Substitutions in a nanobody against a MIP18 family-like protein

The surface this nanobody covers is made mostly of loops, with a few helical residues, and mixes nonpolar side chains with polar groups. It belongs to the target, a MIP18 family-like domain-containing protein from Actinomycetes. Every structure and binding outcome here comes from computation, not experiment.

Target sequence: MTTPTTPSPTTVADVEEAMRDVIDPELGINVVDLGLVYGIMLEQNTAVIDMTLTSAACPLTDVIEDQSAQALDGLVDGFRINWVWMPPWGPEKITSDGREQMRALGFNI

Starting nanobody: QLQLVESGGGLVQAGGSMRLSCAASRNISGYIPGWHRQAPGKQRELVAKILALITDYADSVKGRFTISRDNTKNTVYLQMNSLKVEDTAVYYCAATPIFEAESYWGQGTQVTVSS

This is the structural model for those sequences.
């Protein structure tokens, strides 16, 4: 069995994995494990990412957009982040890996 | 060095409410702020801590106390409701750098709950 002769198309899963390189600058935990990524769509190799924040702090959106550009460079032809506030984020959205990191910081979560 | 100053303590009747404030001398992004307390003859115990919207409380205060922070004022709050005599203690503000073990501590503020 050999690998394909051409690269496989980028998938939503590939974009999600790349977004694990994007770090919430206040928490030091990636946005996927914090449950901040509400959805990912691919429109002709352009990623549309629905995201929220743990707070409504405007300066953090610029940092996350810059990191996302670096994380997705070469993987997609373009991307945009669609900032959403509904449903409101809560700690229940944190993944098991994110909870493990929060427990290492001393939180009973 | 980071300095923390507590305020808002005092005497309150059981069943009453009180809000403690902790003013930080600089921005506390990158720290885990929290409140601890030490009752007479007891060891200091964690009361509450907060990182972003993630909070953690001692079982004895869950549902009665709320920790919050105001990043624009570099201030951390502890709202204490339905106070009991056993809540009587010196309350200390603390801030722990996320990537380090050593915490910065305030000097404490006395809270006395009378029956």
């Amino acid at each position: 069995m050999t690998t394909p002769t051409t690269p496989s198309p980028t998938t939503v899963a590939d974009v999600e994995e790349a977004m694990r390189d994007v770090i919430d600058p206040e928490l030091g935990i990636n946005v996927v494990d914090l449950g901040l990524v509400y959805g990912i769509m691919l429109e002709q190799n352009t990623a549309v990412i629905d995201m929220t924040l743990t707070s409504a702090a405007c300066p953090l959106t610029d940092v996350i957009e810059d990191q996302s550009a670096q994380a997705l460079d070469g993987l997609v032809d373009g991307f945009r982040i669609n900032w959403v506030w509904m449903p409101p984020w809560g700690p229940e959205k944190i993944t098991s890996d994110g909870r493990e990191q929060m427990r290492a910081l001393g939180f009973n979560i | 060095q980071l300095q923390l100053v507590e305020s808002g303590g005092g005497l309150v009747q059981a069943g009453g409410s009180m809000r403690l404030s902790c003013a930080a001398s600089r921005n506390i992004s990158g720290y885990i702020p929290g409140w601890h307390r030490q009752a007479p003859g007891k060891q200091r115990e964690l009361v509450a801590k907060i990182l972003a919207l993630i909070t953690d409380y001692a079982d004895s205060v869950k549902g009665r106390f709320t920790i919050s922070r105001d990043n624009t004022k570099n201030t951390v709050y502890l709202q204490m409701n339905s106070l009991k005599v056993e809540d009587t203690a010196v309350y200390y503000c603390a801030a722990t750098p996320i990537f380090e073990a050593e915490s910065y501590w305030g000097q404490g503020t006395q809270v006395t709950v009378s029956s």

Numbering is sequential along each chain. At the start, binder L51, A52, L53 and I54, in the CDR2 loop, together cover target L27, T54, W89, I94, M102 and F107. Binder K49 and D56 touch target F107 and hydrogen-bond to the target backbone at G106 and N108, respectively. Binder I32 (CDR1) meets target F107, and binder I98 (CDR3) meets target L105. Each mutant is made from the running best, initially this nanobody.

Mutant 1. K49Q, T55W and D56L, assessed against the target, give a predicted loss in affinity. They replace both CDR2 residues that bond to the target backbone and add bulk where threonine only grazed target F107. No reliable bound structure emerges to separate these effects, and the starting design stays.

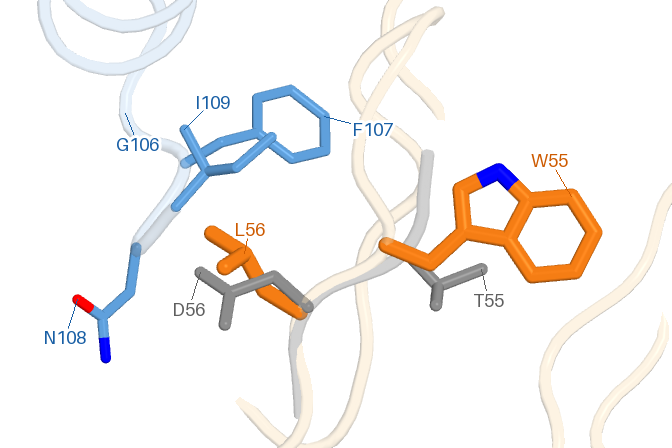
D56L and T55W, overlaid on the earlier pose near target G106, F107 and N108, with old side chains gray, new ones orange and target residues blue. Only one of the repeated predictions is pictured each time, with dashes for its possible hydrogen bonds; the discussion ignores those that don't recur across predictions.

Mutant 2. One would expect A52D, compared with the running best, to bind more weakly. Alanine rested against target L27, and a charge beside that leucine may be costly in this setting, though the mutant cannot be placed with confidence. The substitution is dropped.

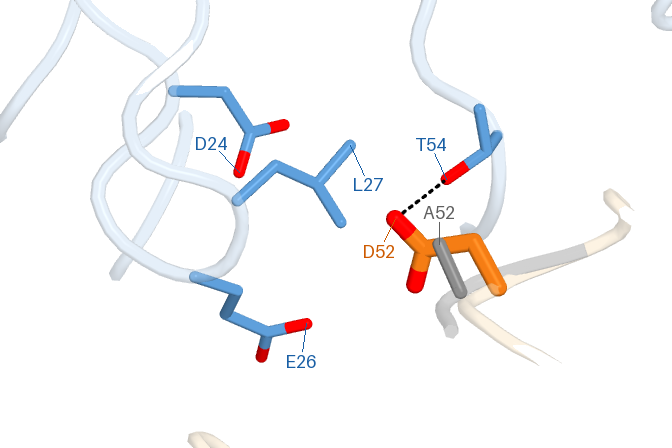
A52D beside target D24, E26, L27 and T54.

Mutant 3. With I54F, I98N and F99Y present, the binder's predicted hold stays about the same. Binder F54 trades target W89 and I94 for P91 and I109. Binder N98 leaves target L105 to bond with the target's L27 backbone, binder K49 gains a bond to the target's L105 backbone, and position 99 still makes no lasting contact. Gains and losses may cancel, and the starting design stays.

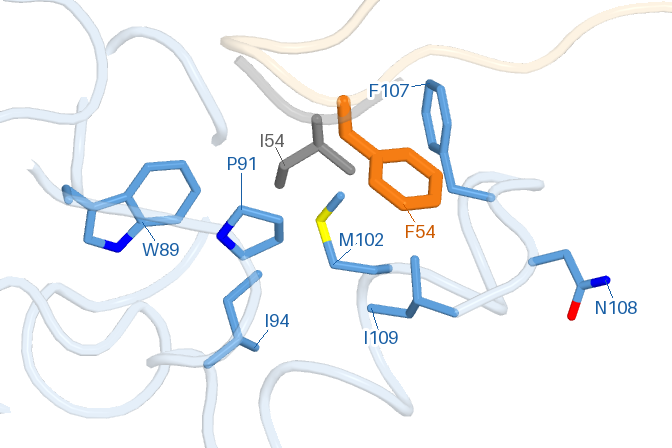
I54F among target W89, P91, I94, M102, F107 and I109.

Mutant 4. In the calculations, A52D, I54F and F99Y together appear to boost binding. Binder D52 keeps target L27 and adds a hydrogen bond to target T54. The larger binder F54 retains isoleucine's partners and adds target L27, P91 and I109, plausibly filling this nonpolar patch better. Binder Y99, unlike phenylalanine, touches target L105 and bonds to the target's G28 backbone, while binder K49 shifts its bond from target G106 to L105. Each substitution has appeared before without a gain, so the combination seems to matter. This becomes the running best.

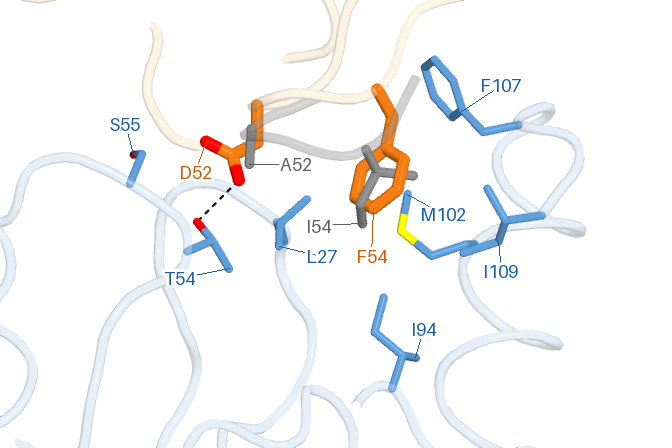
I54F and A52D with target L27, T54, I94, M102 and F107.

Mutant 5. Owing to S29A, K49I and D56M, the modelled complex weakens greatly. Alanine lacks the hydroxyl of binder S29, which bonded to target E26, and isoleucine lacks lysine's amine for the target backbone. Methionine replaces an aspartate lying against target F107. Lost polar anchors are a plausible cause, but no dependable pose confirms it. None is kept.

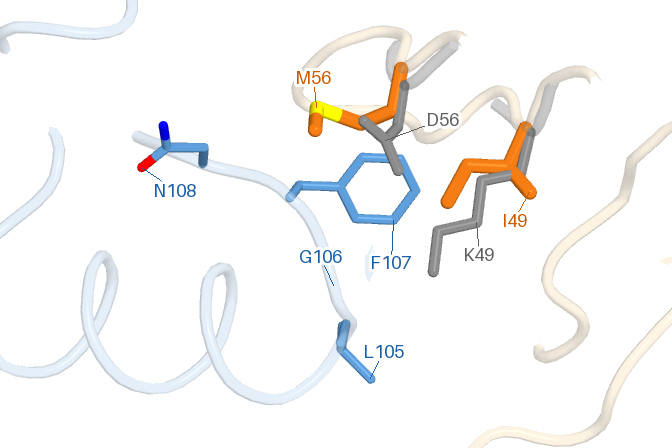
D56M and K49I, overlaid on the earlier pose near target L105, G106 and F107.

Mutant 6. The thing to know about L53Q, F54I and I98F is that they weaken the predicted interaction. Binder Q53 keeps target W89 and adds a bond to the target's T54 backbone, and binder F98 adds target G28. Binder I54, however, loses target L27, W89, I94 and I109, which may outweigh those additions. The running best stands.

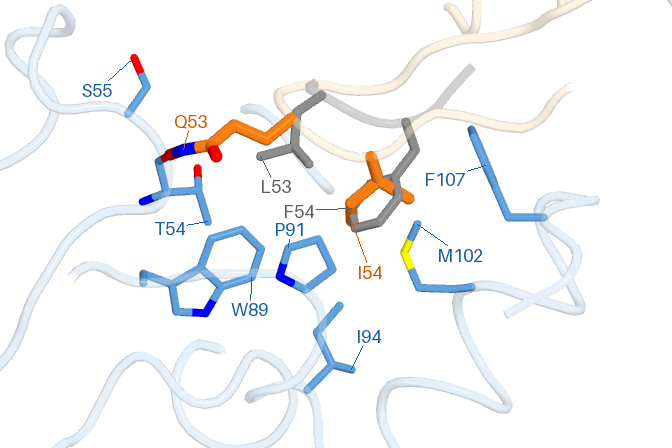
F54I and L53Q with target T54, W89, P91, M102 and F107.

Mutant 7. I50D, F54W and T55I, assessed against the target, give a large predicted loss in affinity. Binder positions 50 and 55 only brushed target F107, whereas binder F54 was extensively packed. Tryptophan may be too big, or aspartate may unsettle the nanobody, but the bound arrangement is uncertain. All are discarded.

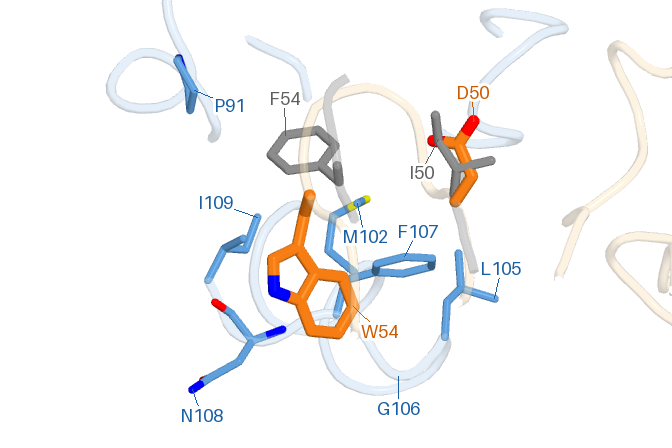
F54W and I50D, overlaid on the earlier pose near target P91, M102, F107 and I109.

Mutant 8. One would expect the L53Y, F54I and D56Q mutant to bind more weakly than the running best. Binder Y53 adds target T54 and binder Q56 bonds to the target's N108 backbone, but binder I54 loses target P91, I94 and I109. Binder D52 also comes near the like-charged target D24. Thinner packing and repulsion could both contribute, and the mutant is set aside.

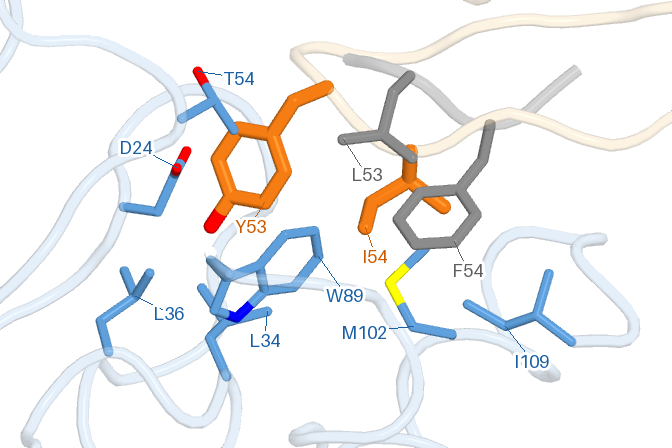
F54I and L53Y with target D24, T54, W89, M102 and I109.

Mutant 9. Provided L53V is present, the binder's hold is predicted to tighten. The shorter valine in CDR2 touches target W89, as leucine did, and binder L51 loses target M102, so the contacts do not explain the gain. V53 joins the running best.

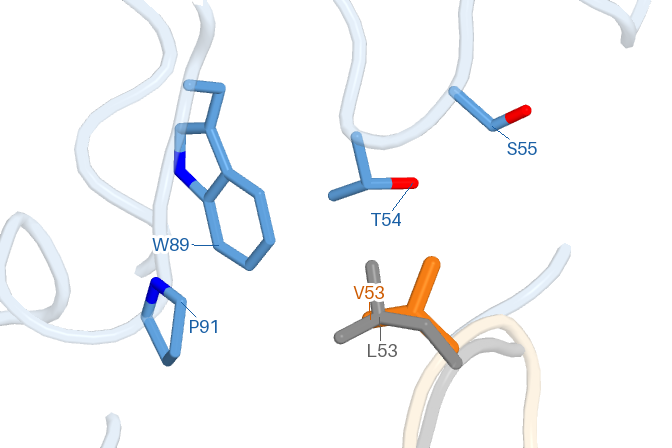
L53V beside target T54, S55, W89 and P91.

Mutant 10. As modelled, K49F, D56F and Y99T appear to compromise binding severely. Binder K49 and Y99 bonded to the target backbone at L105 and G28, and binder D56 lay against target F107. A phenyl ring cannot replace lysine's bond, and threonine probably lacks tyrosine's reach, though no trustworthy structure shows this. Nothing carries forward.

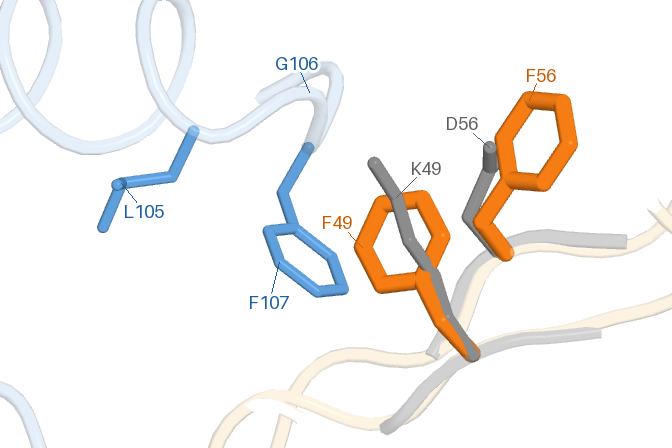
K49F and D56F, overlaid on the earlier pose near target L105, G106 and F107.

Mutant 11. Owing to S29K, L51V and T55F, the computed complex weakens sharply. Binder S29 bonded to target E26, binder L51 lay against target L27 and F107, and binder T55 hardly reached the target. Valine may be too short for leucine's job, but with the pose unresolved, no single cause stands out. The running best remains.

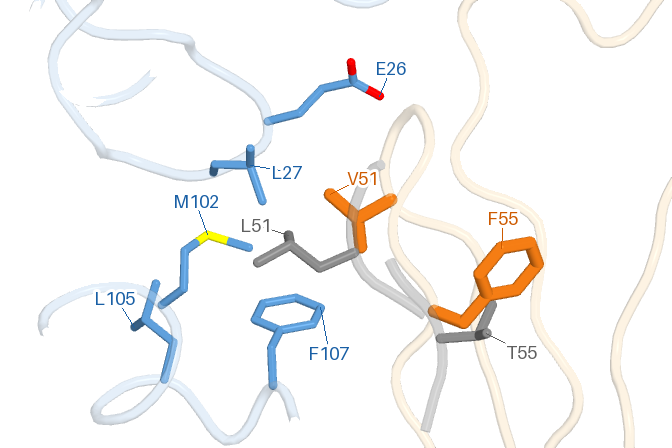
L51V and T55F with target L27, M102 and F107.

Mutant 12. The thing to know about L51H is that it greatly weakens the predicted interaction. Histidine keeps target L27 and F107, adds target M102 and even bonds to the target's L27 backbone. Burying a polar ring among nonpolar side chains probably costs more than that bond repays. Leucine stays.

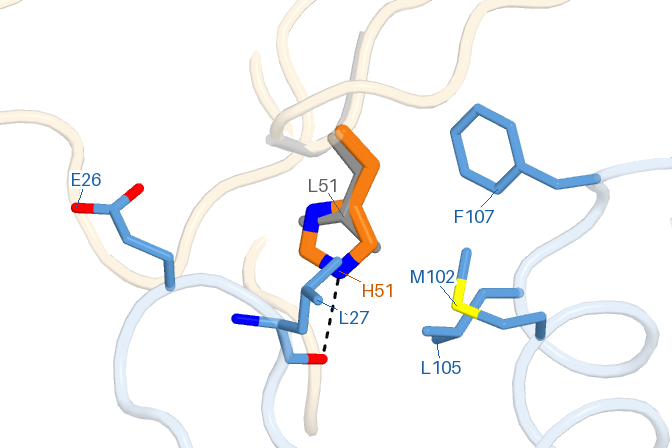
L51H among target L27, M102, L105 and F107.

Mutant 13. I32L, K49Q and I98M, assessed against the target, give a large computed loss in affinity. Binder positions 32 and 98 both lose target L105, and binder Y99 lets go of target G28. Binder Q49 preserves lysine's backbone bond but no longer touches target G106. Conservative substitutions seem able to loosen several contacts at once, and these are dropped.

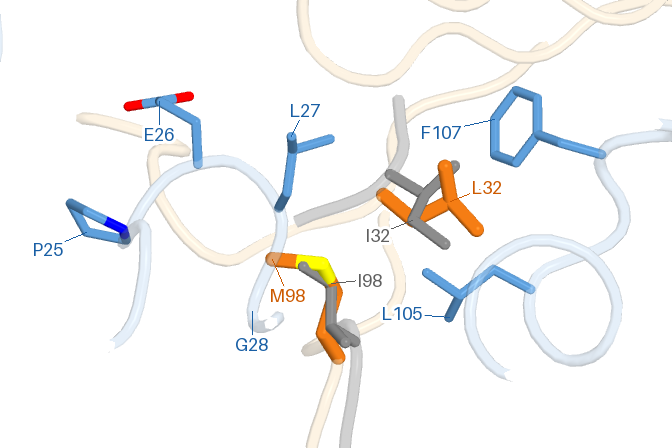
I98M and I32L with target L27, G28, L105 and F107.

Mutant 14. One would expect D52S, V53I and A101E together to bind the target more weakly. Binder S52 still meets target L27 but lacks aspartate's bond to target T54. Binder I53 keeps target W89, and position 101 in CDR3 has no stable contact either way. The missing bond is the most visible suspect, and the running best stands.

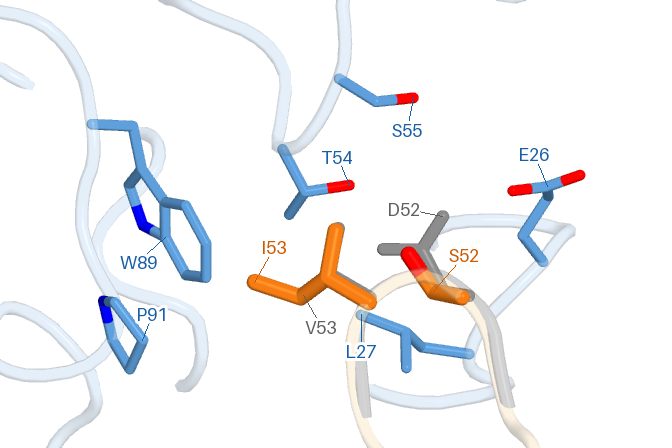
D52S and V53I with target E26, L27, T54 and W89.

Mutant 15. With L51T present, the binder's hold is predicted to loosen greatly. Threonine is shorter and more polar than the leucine that spanned target L27 and F107. No convincing pose results, but taken with L51H, this suggests a need for a sizeable nonpolar side chain. Leucine is retained.

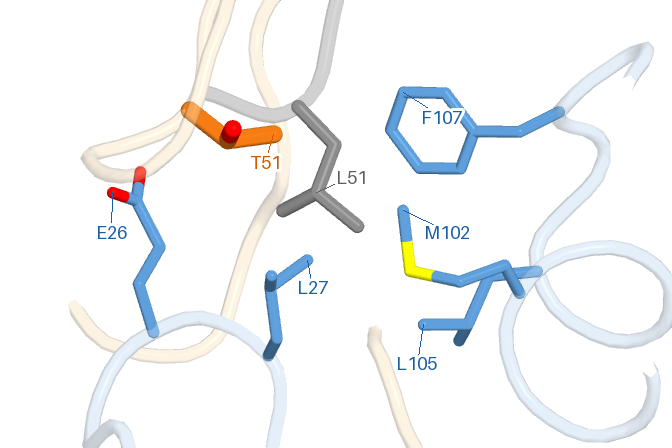
L51T among target L27, M102, L105 and F107.

Mutant 16. In the calculations, I50W, F54Y and D56M appear to compromise binding badly. Binder positions 50 and 56 bordered target F107, and tyrosine adds a hydroxyl to a ring that had nonpolar surroundings. That hydroxyl or tryptophan's bulk could be responsible, but the binder's placement is too uncertain to say. None is kept.

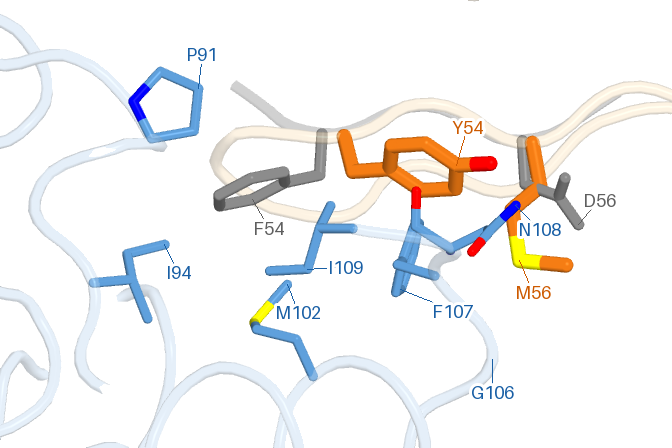
F54Y and D56M, overlaid on the earlier pose near target P91, I94, M102 and F107.

Mutant 17. Owing to D52S alone, the modelled complex weakens. Serine removes a like charge near target E26 and keeps target L27, but forfeits the bond to target T54. That bond seems worth the repulsion here, although mutant 2 shows that aspartate's value depends on the rest of the binder. Aspartate stays.

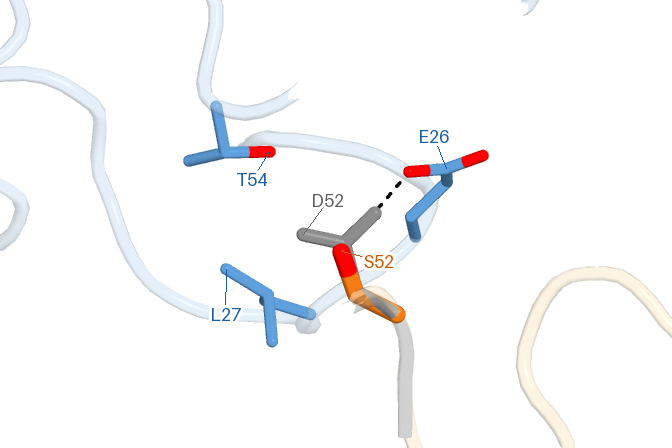
D52S beside target E26, L27 and T54.

Mutant 18. The thing to know about S29L, G30Q and P33T, all in CDR1, is that they strengthen the predicted interaction. Binder L29 exchanges serine's hydrogen bond for packing against target E26 and L60. Where glycine only skimmed target P25, binder Q30 lies along target P25, E26 and G28, bonding to the backbones of the first two. Position 33 still has no lasting contact. Binder N71 gains a bond to target E26, while binder K49 and D56 shed some contacts. Broader coverage of this target loop probably explains the gain, and all three substitutions are kept.

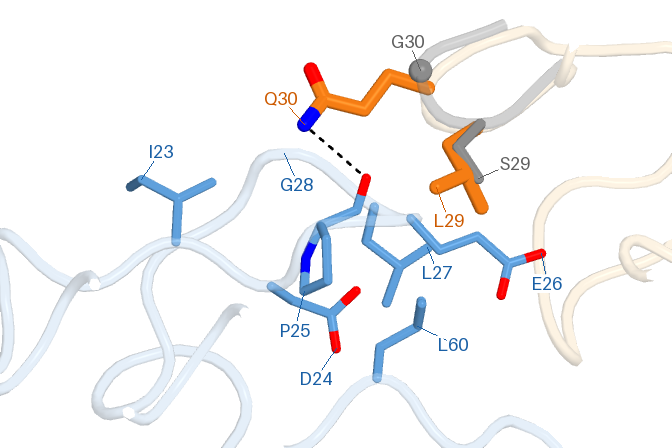
G30Q and S29L with target P25, E26, G28 and L60.

The best design overall is mutant 18, carrying S29L, G30Q, P33T, A52D, L53V, I54F and F99Y. It is predicted to bind far better than the start, with moderate confidence in its modelled interface.

Final sequence: QLQLVESGGGLVQAGGSMRLSCAASRNILQYITGWHRQAPGKQRELVAKILDVFTDYADSVKGRFTISRDNTKNTVYLQMNSLKVEDTAVYYCAATPIYEAESYWGQGTQVTVSS

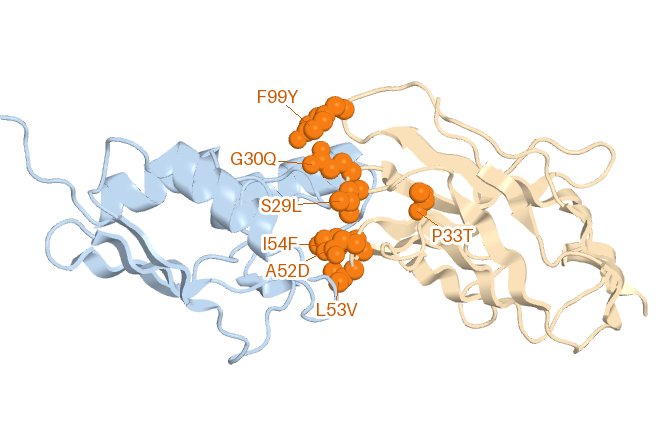
The whole final complex, with the target pale blue, the binder pale orange and side chains that differ from the start as orange spheres.

The predictions favor a nonpolar core in CDR2: leucine at binder position 51 against target L27 and F107, valine at 53 against target W89, and phenylalanine at 54 against target I94, M102, F107 and I109. Single substitutions support the first two, while phenylalanine's case rests on combinations. The best design also retains binder I32 and I98 against target L105.

Around this core, the favored designs offer hydrogen bonds, from binder K49, Y99 and Q30 to the target backbone and from binder D52 to target T54. That aspartate is favored only in designs that also carry F54 and Y99. Binder L29 extends the packing to target L60, and the binder's framework R69 and N71 meet target E26 with a salt bridge and a hydrogen bond.

The predictions argue against polar residues at binder position 51 and against serine in place of binder D52. More tentatively, since other substitutions always came along, they argue against replacing binder K49 or exchanging binder F54 for a smaller, larger or more polar side chain.